# A nanobody against a NinX family phage protein

The surface that this nanobody covers is made of several strands, the loops around them and a helical stretch near the target's N-terminus. It mixes exposed hydrophobic side chains with many acidic ones. The target is a NinX family phage protein from Pseudomonadota, or possibly one domain of it.

Target sequence: MKVSELEGTLLDYWVARAEGLTKKGRWWCRDGAEWCTVEHFNPSARWEVGGPILERSLISVLYGPVDSIEAPGYWTGFIRPSDDIGFDASTPLVAGMRARVASWFGEEVPDTAD

Starting nanobody: QVQLQESGGGLVQAGGSLRLSCAAAGRTFSGNGMGWFRQAPGKEREFVGTMIGGGGDTYYADSVKGRFIISRDNAKNTVYLQMNSLKPEDTAVYYCAARGYSRELGEPAYYWGQGTQVTVSS

All structures and outcomes here come from computational prediction of the interface, and none is measured. Residues are numbered sequentially along each chain, without an antibody numbering scheme.

At the start, the binder's CDR1 lies along target I85 and D88, CDR2 touches target P72 and Y74, and CDR3 reaches from target P65 to D84. Each candidate is built on the best design so far and compared with it.

## CDR1 and CDR3 around target D84 and D88

The first candidate, G33->V in CDR1 with Y101->R in CDR3, is a predicted loss for binding. Originally, the backbone of G33 hydrogen-bonds to target D88, while Y101 rests on target L62 and F78 and pairs its backbone with target D84. The variant cannot be placed reliably. Valine may crowd the backbone contact, and arginine may suit the hydrophobic patch poorly, but their effects cannot be separated.

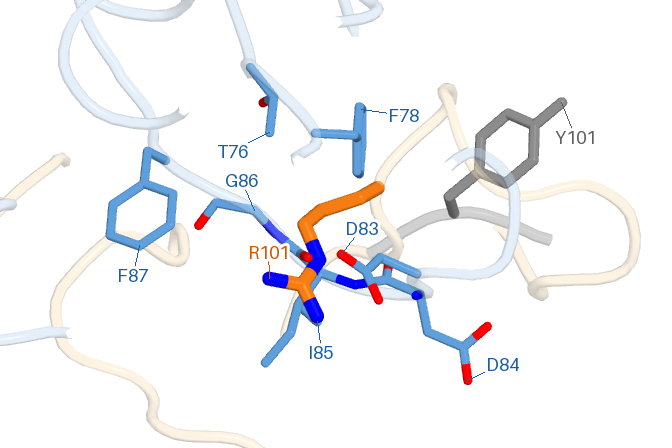
Y101->R laid onto the earlier pose near target F78 and D84, with the old side chain gray, the new one orange and target residues blue. Only one of the repeated predictions is pictured each time, with dashes for its possible hydrogen bonds; a bond that most other predictions lack is treated as absent in the text.

Predicted affinity for the A109->Y variant stays about the same. Neither side chain makes a lasting contact from this CDR3 position. Elsewhere, target D84 trades a salt bridge with binder R103 for one with binder R27. The starting design is kept.

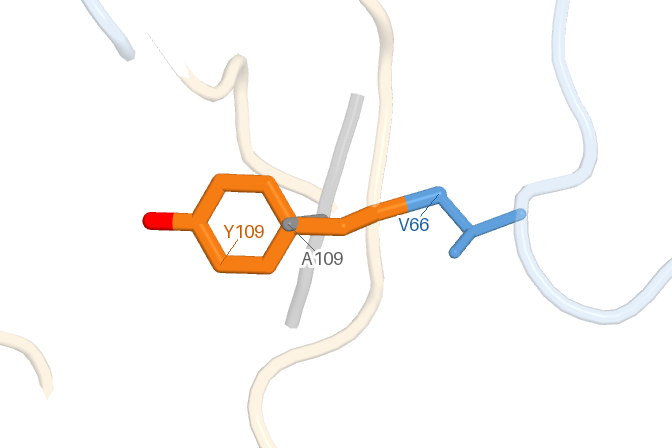
A109->Y beside target V66.

With N32->L in CDR1 and G100->I in CDR3, the binder is expected to bind about as tightly. Leucine leans on target I85 as asparagine does, and isoleucine, like glycine, only grazes target D84 and I85. The added hydrophobic bulk apparently finds little new to cover, and neither substitution is kept.

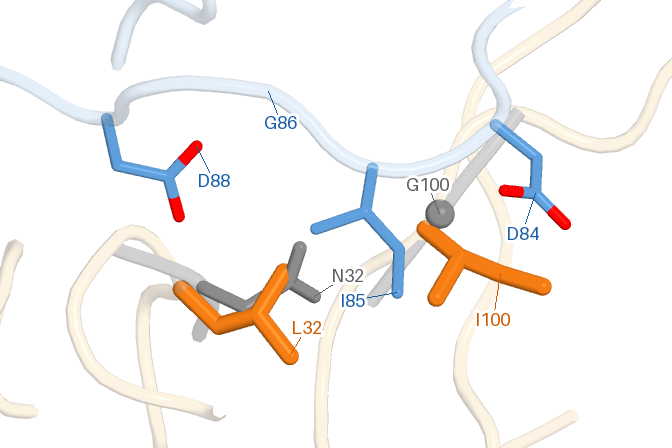
N32->L and G100->I near target D84, I85 and D88.

S30->K, in CDR1, is roughly binding-neutral in the prediction. Serine hydrogen-bonds to target S4. Lysine holds S4 through its backbone and reaches target E107, but also brings its positive charge close to target K2. Attraction and repulsion may cancel, and serine stays.

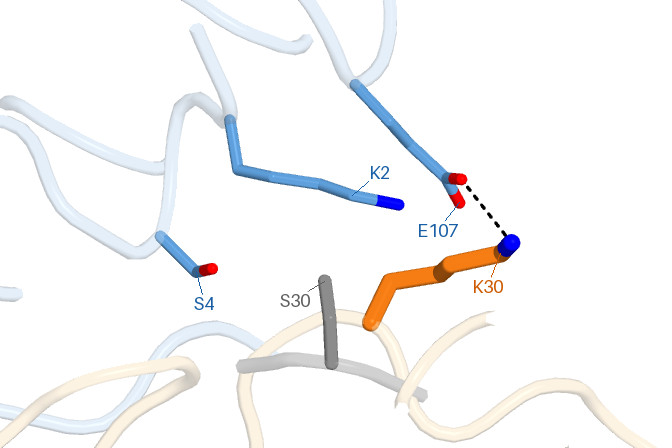
S30->K among target K2, S4 and E107.

Predicted affinity for the Y101->D variant goes down. No dependable pose emerges, and this time the substitution acts alone. Aspartate probably fails to cover target L62 and F78 as the ring does, and it adds negative charge beside target D83 and D84. Tyrosine is retained.

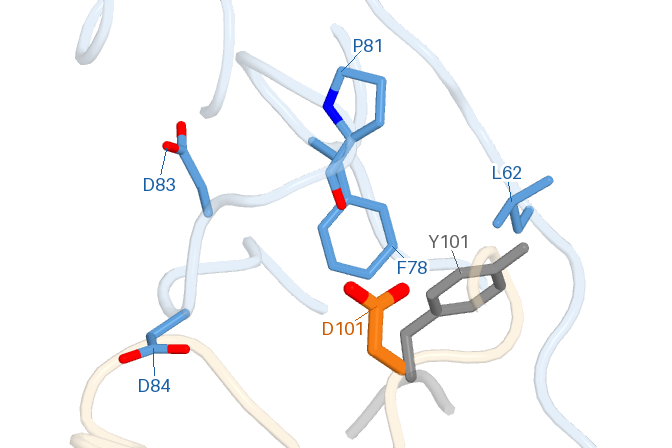
Y101->D with target L62, F78, D83 and D84.

## CDR1 between target S4 and F87

With T28->L and S30->G in CDR1 and G54->S in CDR2, the binder is expected to bind about as tightly. Position 28 moves from target E107 to I85, position 30 gives up its hydrogen bond to target S4, and S54 settles against target E5. Binder F29 gains contacts with target G86 and F87, while binder G31 loses its backbone pairing with target D88. The exchange appears even and is not adopted.

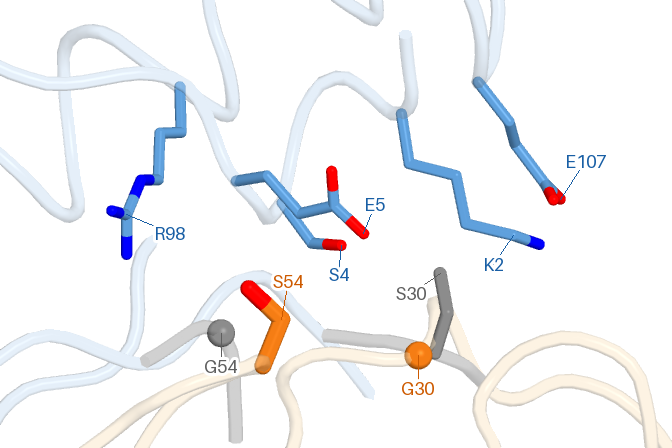
G54->S and S30->G near target S4, E5 and E107.

T28->Y with A109->Y is a predicted gain for binding. Threonine 28 touches target E107, whereas tyrosine spans both E107 and F87. Y109 again has no stable partner, and binder R103 loses its bonds to target S82 and D84. Since A109->Y alone changes little, the new aromatic packing at 28 is the likelier cause, although the two may cooperate. Both are carried forward in the new best design so far.

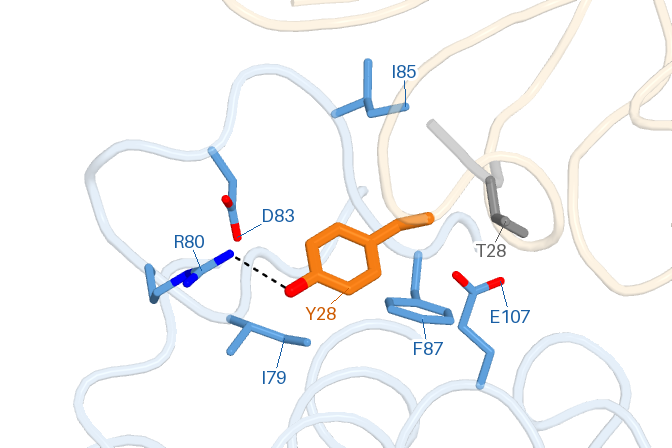
T28->Y near target I85, F87 and E107, with the old binder laid onto the new pose.

Predicted affinity for the G31->S variant goes down. Serine preserves this CDR1 residue's backbone pairing with target D88, adds a hydrogen bond to the backbone of target G86 and touches target F87, so the contacts do not explain the loss. The loop may need glycine's flexibility or small size, and G31 stays.

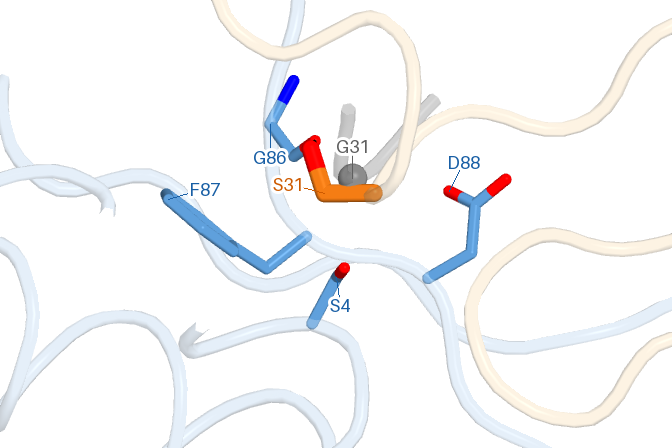
G31->S beside target G86, F87 and D88.

With S30->Y, G31->R and R103->L, the binder is expected to bind less tightly. Beforehand, S30 hydrogen-bonds to target S4 and E107, G31 pairs with target D88, and R103 in CDR3 holds target P81. Afterwards the pose is too uncertain to read. Replacing G31 is a plausible cause, given the serine result, but all three substitutions are dropped without being told apart.

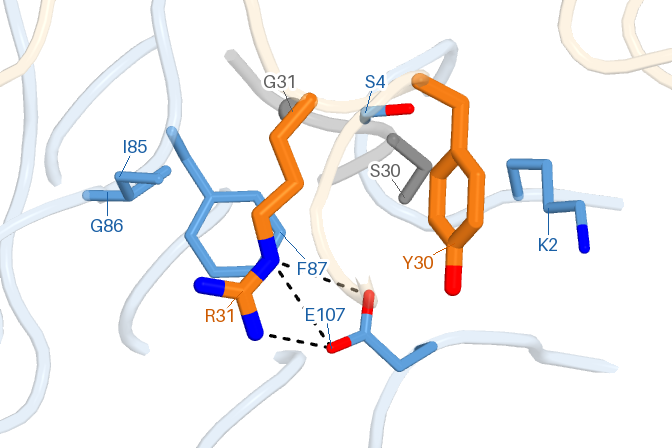
G31->R and S30->Y near target K2, S4 and F87.

## CDR2, CDR3 and the target's strands

The CDR3 combination R103->A, P108->F and Y110->F is a predicted gain for binding. Proline 108 touches only target P65, while phenylalanine lies along target L62, Y63, G64 and P65. A103 rests on target S82 instead of P81, and F110 gives up hydrogen bonds to target D67 while packing on V66 and D67. Binder N32 also shifts from target I85 to a hydrogen bond with the backbone of D88.

The broad footprint of F108 is an attractive explanation, though it is not isolated. All three substitutions enter the best design so far.

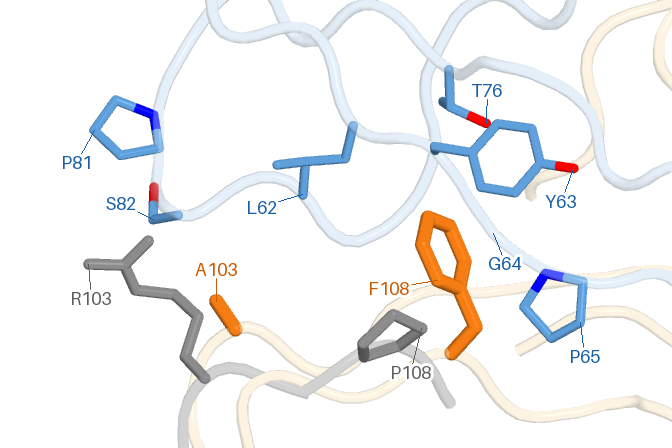
P108->F and R103->A with target L62, Y63, G64, P65, P81 and S82.

Predicted affinity for the T50->A, I52->K, G53->K variant goes down sharply. Within CDR2, A50 loses threonine's contact with target V66, and K52 keeps target Y74 but loses S90. K53 puts a positive charge next to target R98, which glycine only brushes. Lost packing and repulsion may both contribute, and the set is discarded.

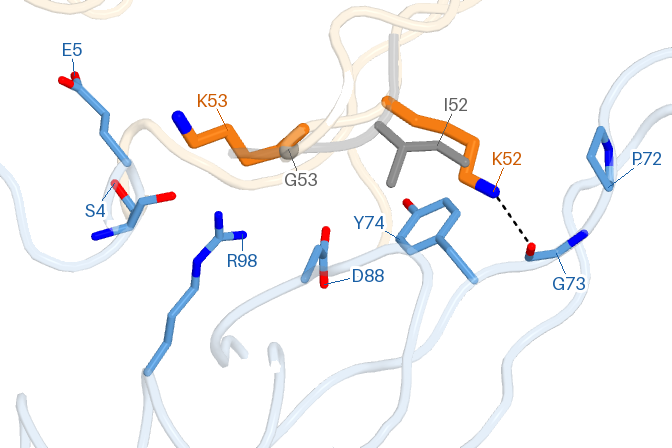
G53->K and I52->K near target S4, Y74 and R98.

With N32->Y and F108->P, the binder is expected to bind far less tightly. Asparagine 32 hydrogen-bonds to the backbone of target G86 and D88, whereas tyrosine merely leans on target I85. Proline 108 skims target Y63 and leaves the rest of the phenylalanine's patch. Two likely anchors go at once, so their shares are unknown, and both N32 and F108 are retained.

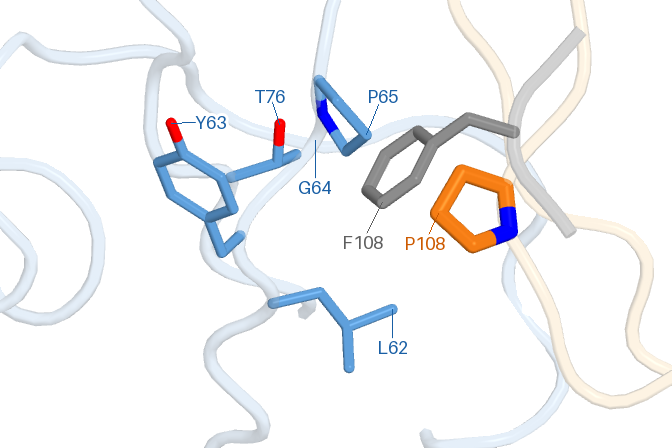
F108->P over target L62, Y63, G64 and P65.

N32->L with D57->H is a predicted loss for binding. H57 in CDR2 gains a hydrogen bond to target E7, where aspartate only grazes target S90. Leucine fits against target D84, G86 and D88, but its side chain cannot hydrogen-bond. It may have been tolerated earlier because N32 was then only packing on target I85, although an effect of H57 cannot be excluded. Neither is kept.

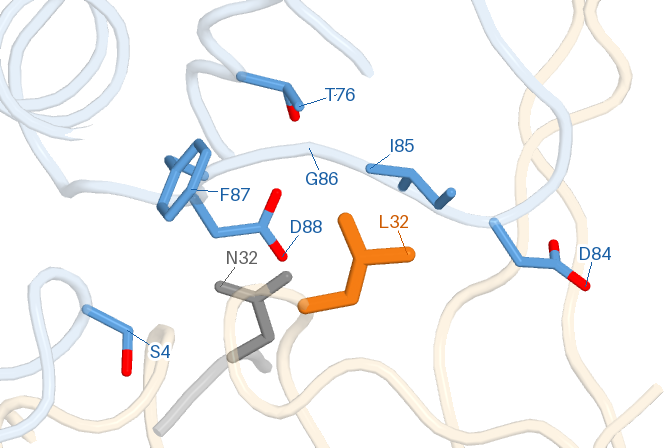
N32->L beside target D84, G86 and D88.

Predicted affinity for the D57->S, F110->I variant goes down. Position 57 remains at the fringe of target S90. Isoleucine 110 keeps target V66 but loses D67, and binder N32 lets go of target D88. A branched side chain may cover this loop less well than a ring, and the pair is set aside.

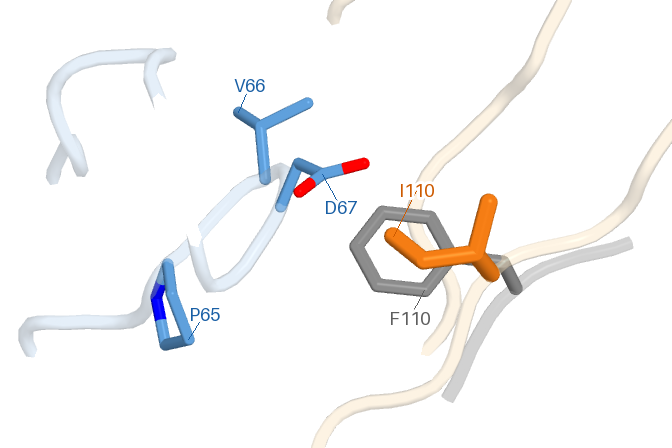
F110->I near target P65, V66 and D67.

## The target's charged rim and V66 loop

With S30->E and F110->H, the binder is expected to bind less tightly. Serine 30 touches target K2 and bonds through its backbone to target S4, whereas glutamate sits against the like-charged target E107. Histidine 110 keeps target D67 but leaves V66. Repulsion and lost hydrophobic contact are both plausible causes, and the best design so far stands.

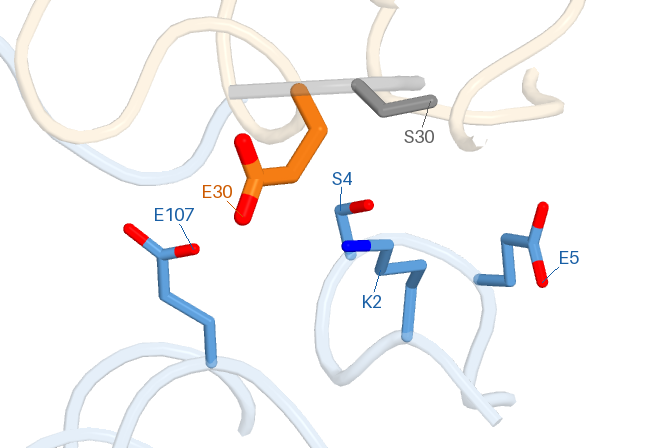
S30->E among target K2, S4 and E107.

N32->D with G53->F is a large predicted loss for binding, and no reliable pose is found. Aspartate lacks the amide with which asparagine can donate hydrogen bonds to the target backbone, and it would bring negative charge near target D88. Phenylalanine may be too bulky where G53 sits close to target D88, A89 and R98. Either could be responsible, and both are dropped.

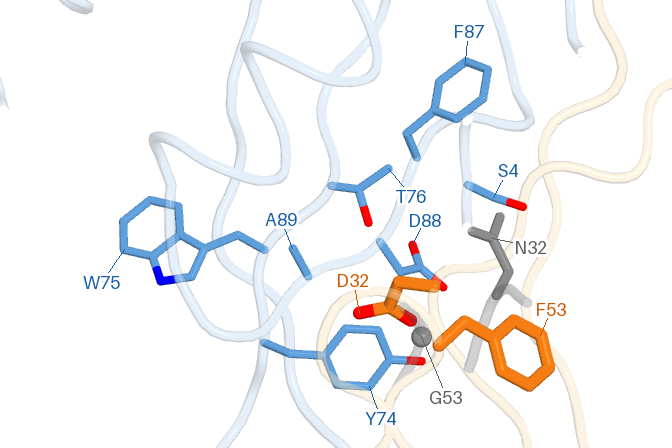
N32->D and G53->F laid onto the earlier pose near target Y74, D88 and A89.

Predicted affinity for the S30->D, Y101->V, F110->L variant goes down sharply. The pose shifts. D30 still touches target K2 and S4 but lies near the negative charge of target E107. V101 keeps target L62 and the backbone pairing with D84, yet no longer reaches F78, and L110 leaves target V66 and D67 for D84. The loss of two rings and the added repulsion may compound, and nothing is carried forward.

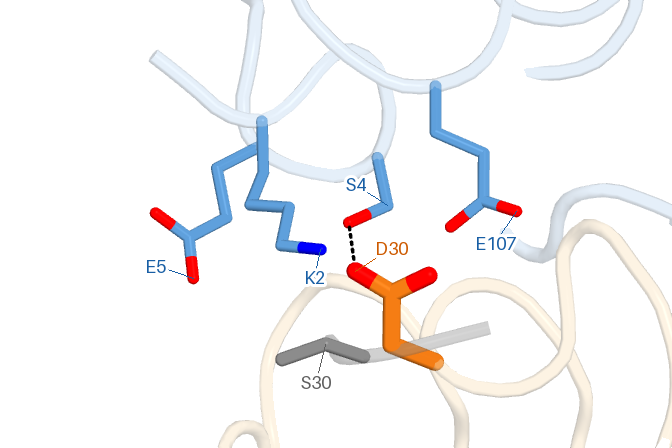
S30->D with target K2, S4, E5 and E107.

With G100->K, the binder is expected to bind about as tightly. Lysine packs against target D84, which glycine hardly reaches, but forms no salt bridge with it. Binder R99 gains a salt bridge to target D88 as binder N32 loses its hold there, so the changes may offset one another. Glycine stays.

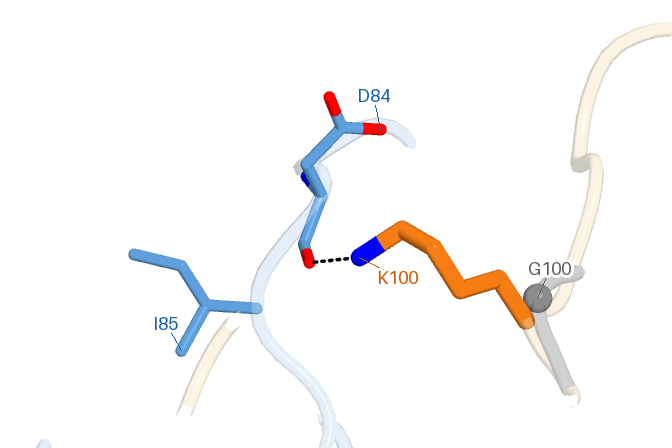
G100->K beside target D84 and I85.

F110->Y is a predicted gain for binding. The ring keeps target V66 and exchanges D67 for the hydrophobic I69, while binder S30 and G31 gain hydrogen bonds to target K2 and S4. The hydroxyl has no evident hydrogen-bond partner, so the benefit may come from how the ring and the surrounding interface settle. This reversion is kept, and it suggests that the earlier three-part CDR3 gain comes from position 108, position 103 or both.

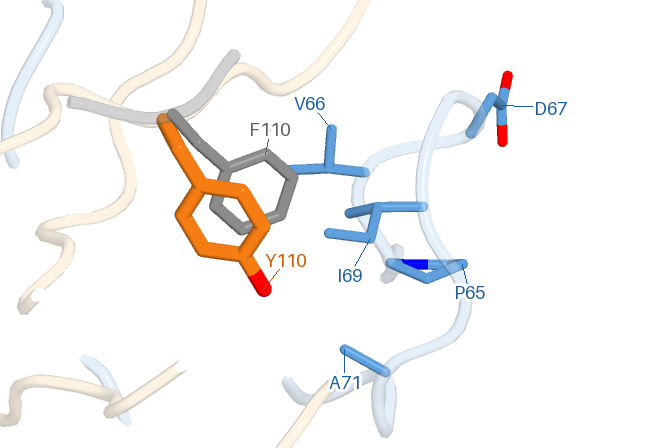
F110->Y with target V66, D67 and I69.

## The resulting design

The last candidate is the best overall: QVQLQESGGGLVQAGGSLRLSCAAAGRYFSGNGMGWFRQAPGKEREFVGTMIGGGGDTYYADSVKGRFIISRDNAKNTVYLQMNSLKPEDTAVYYCAARGYSAELGEFYYYWGQGTQVTVSS

It differs from the start by T28->Y, R103->A, P108->F and A109->Y. It is predicted to bind far better than the starting nanobody, with moderate confidence in the modelled interface. In this pose Y28 rests on target I85, and Y109 hydrogen-bonds to target D84.

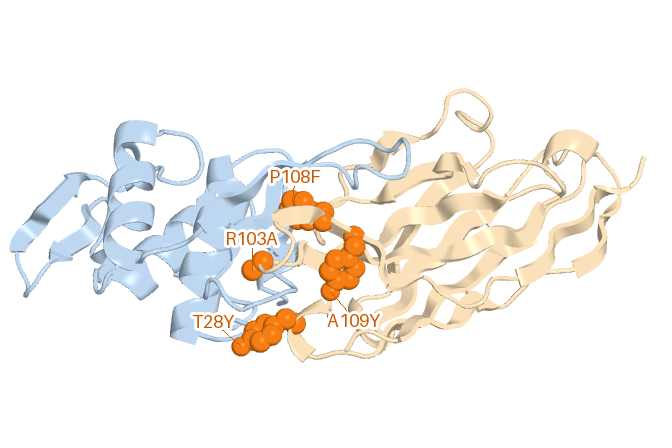
The final complex, with the target pale blue, the binder pale orange and the side chains that differ from the start as orange spheres.

## What this target wants from a binder

The predictions favor aromatic side chains over the target's exposed hydrophobic patches. Binder Y101 covers target L62 and F78, F108 spans target L62, G64, V66 and T76, and Y110 lies on target V66 and I69, where it outperforms phenylalanine. Tyrosine also appears to suit binder position 28, beside target I85 and F87.

Around target G86 and D88, they favor precise polar contacts and little bulk: glycine at binder position 31 and asparagine at 32. Binder R99, never substituted, adds backbone hydrogen bonds and a salt bridge to target D88. Binder positions 100 and 109 appear more tolerant, and arginine is not required at 103.

The predictions argue against replacing the rings at binder positions 101, 108 and 110 with smaller or charged residues. They also disfavor acidic side chains at 30 and 32, near target E107 and D88, and large or basic ones at 53, near target R98. Most of these cautions rest on combined substitutions, so the clearest individual lessons are to keep G31, Y101 and Y110.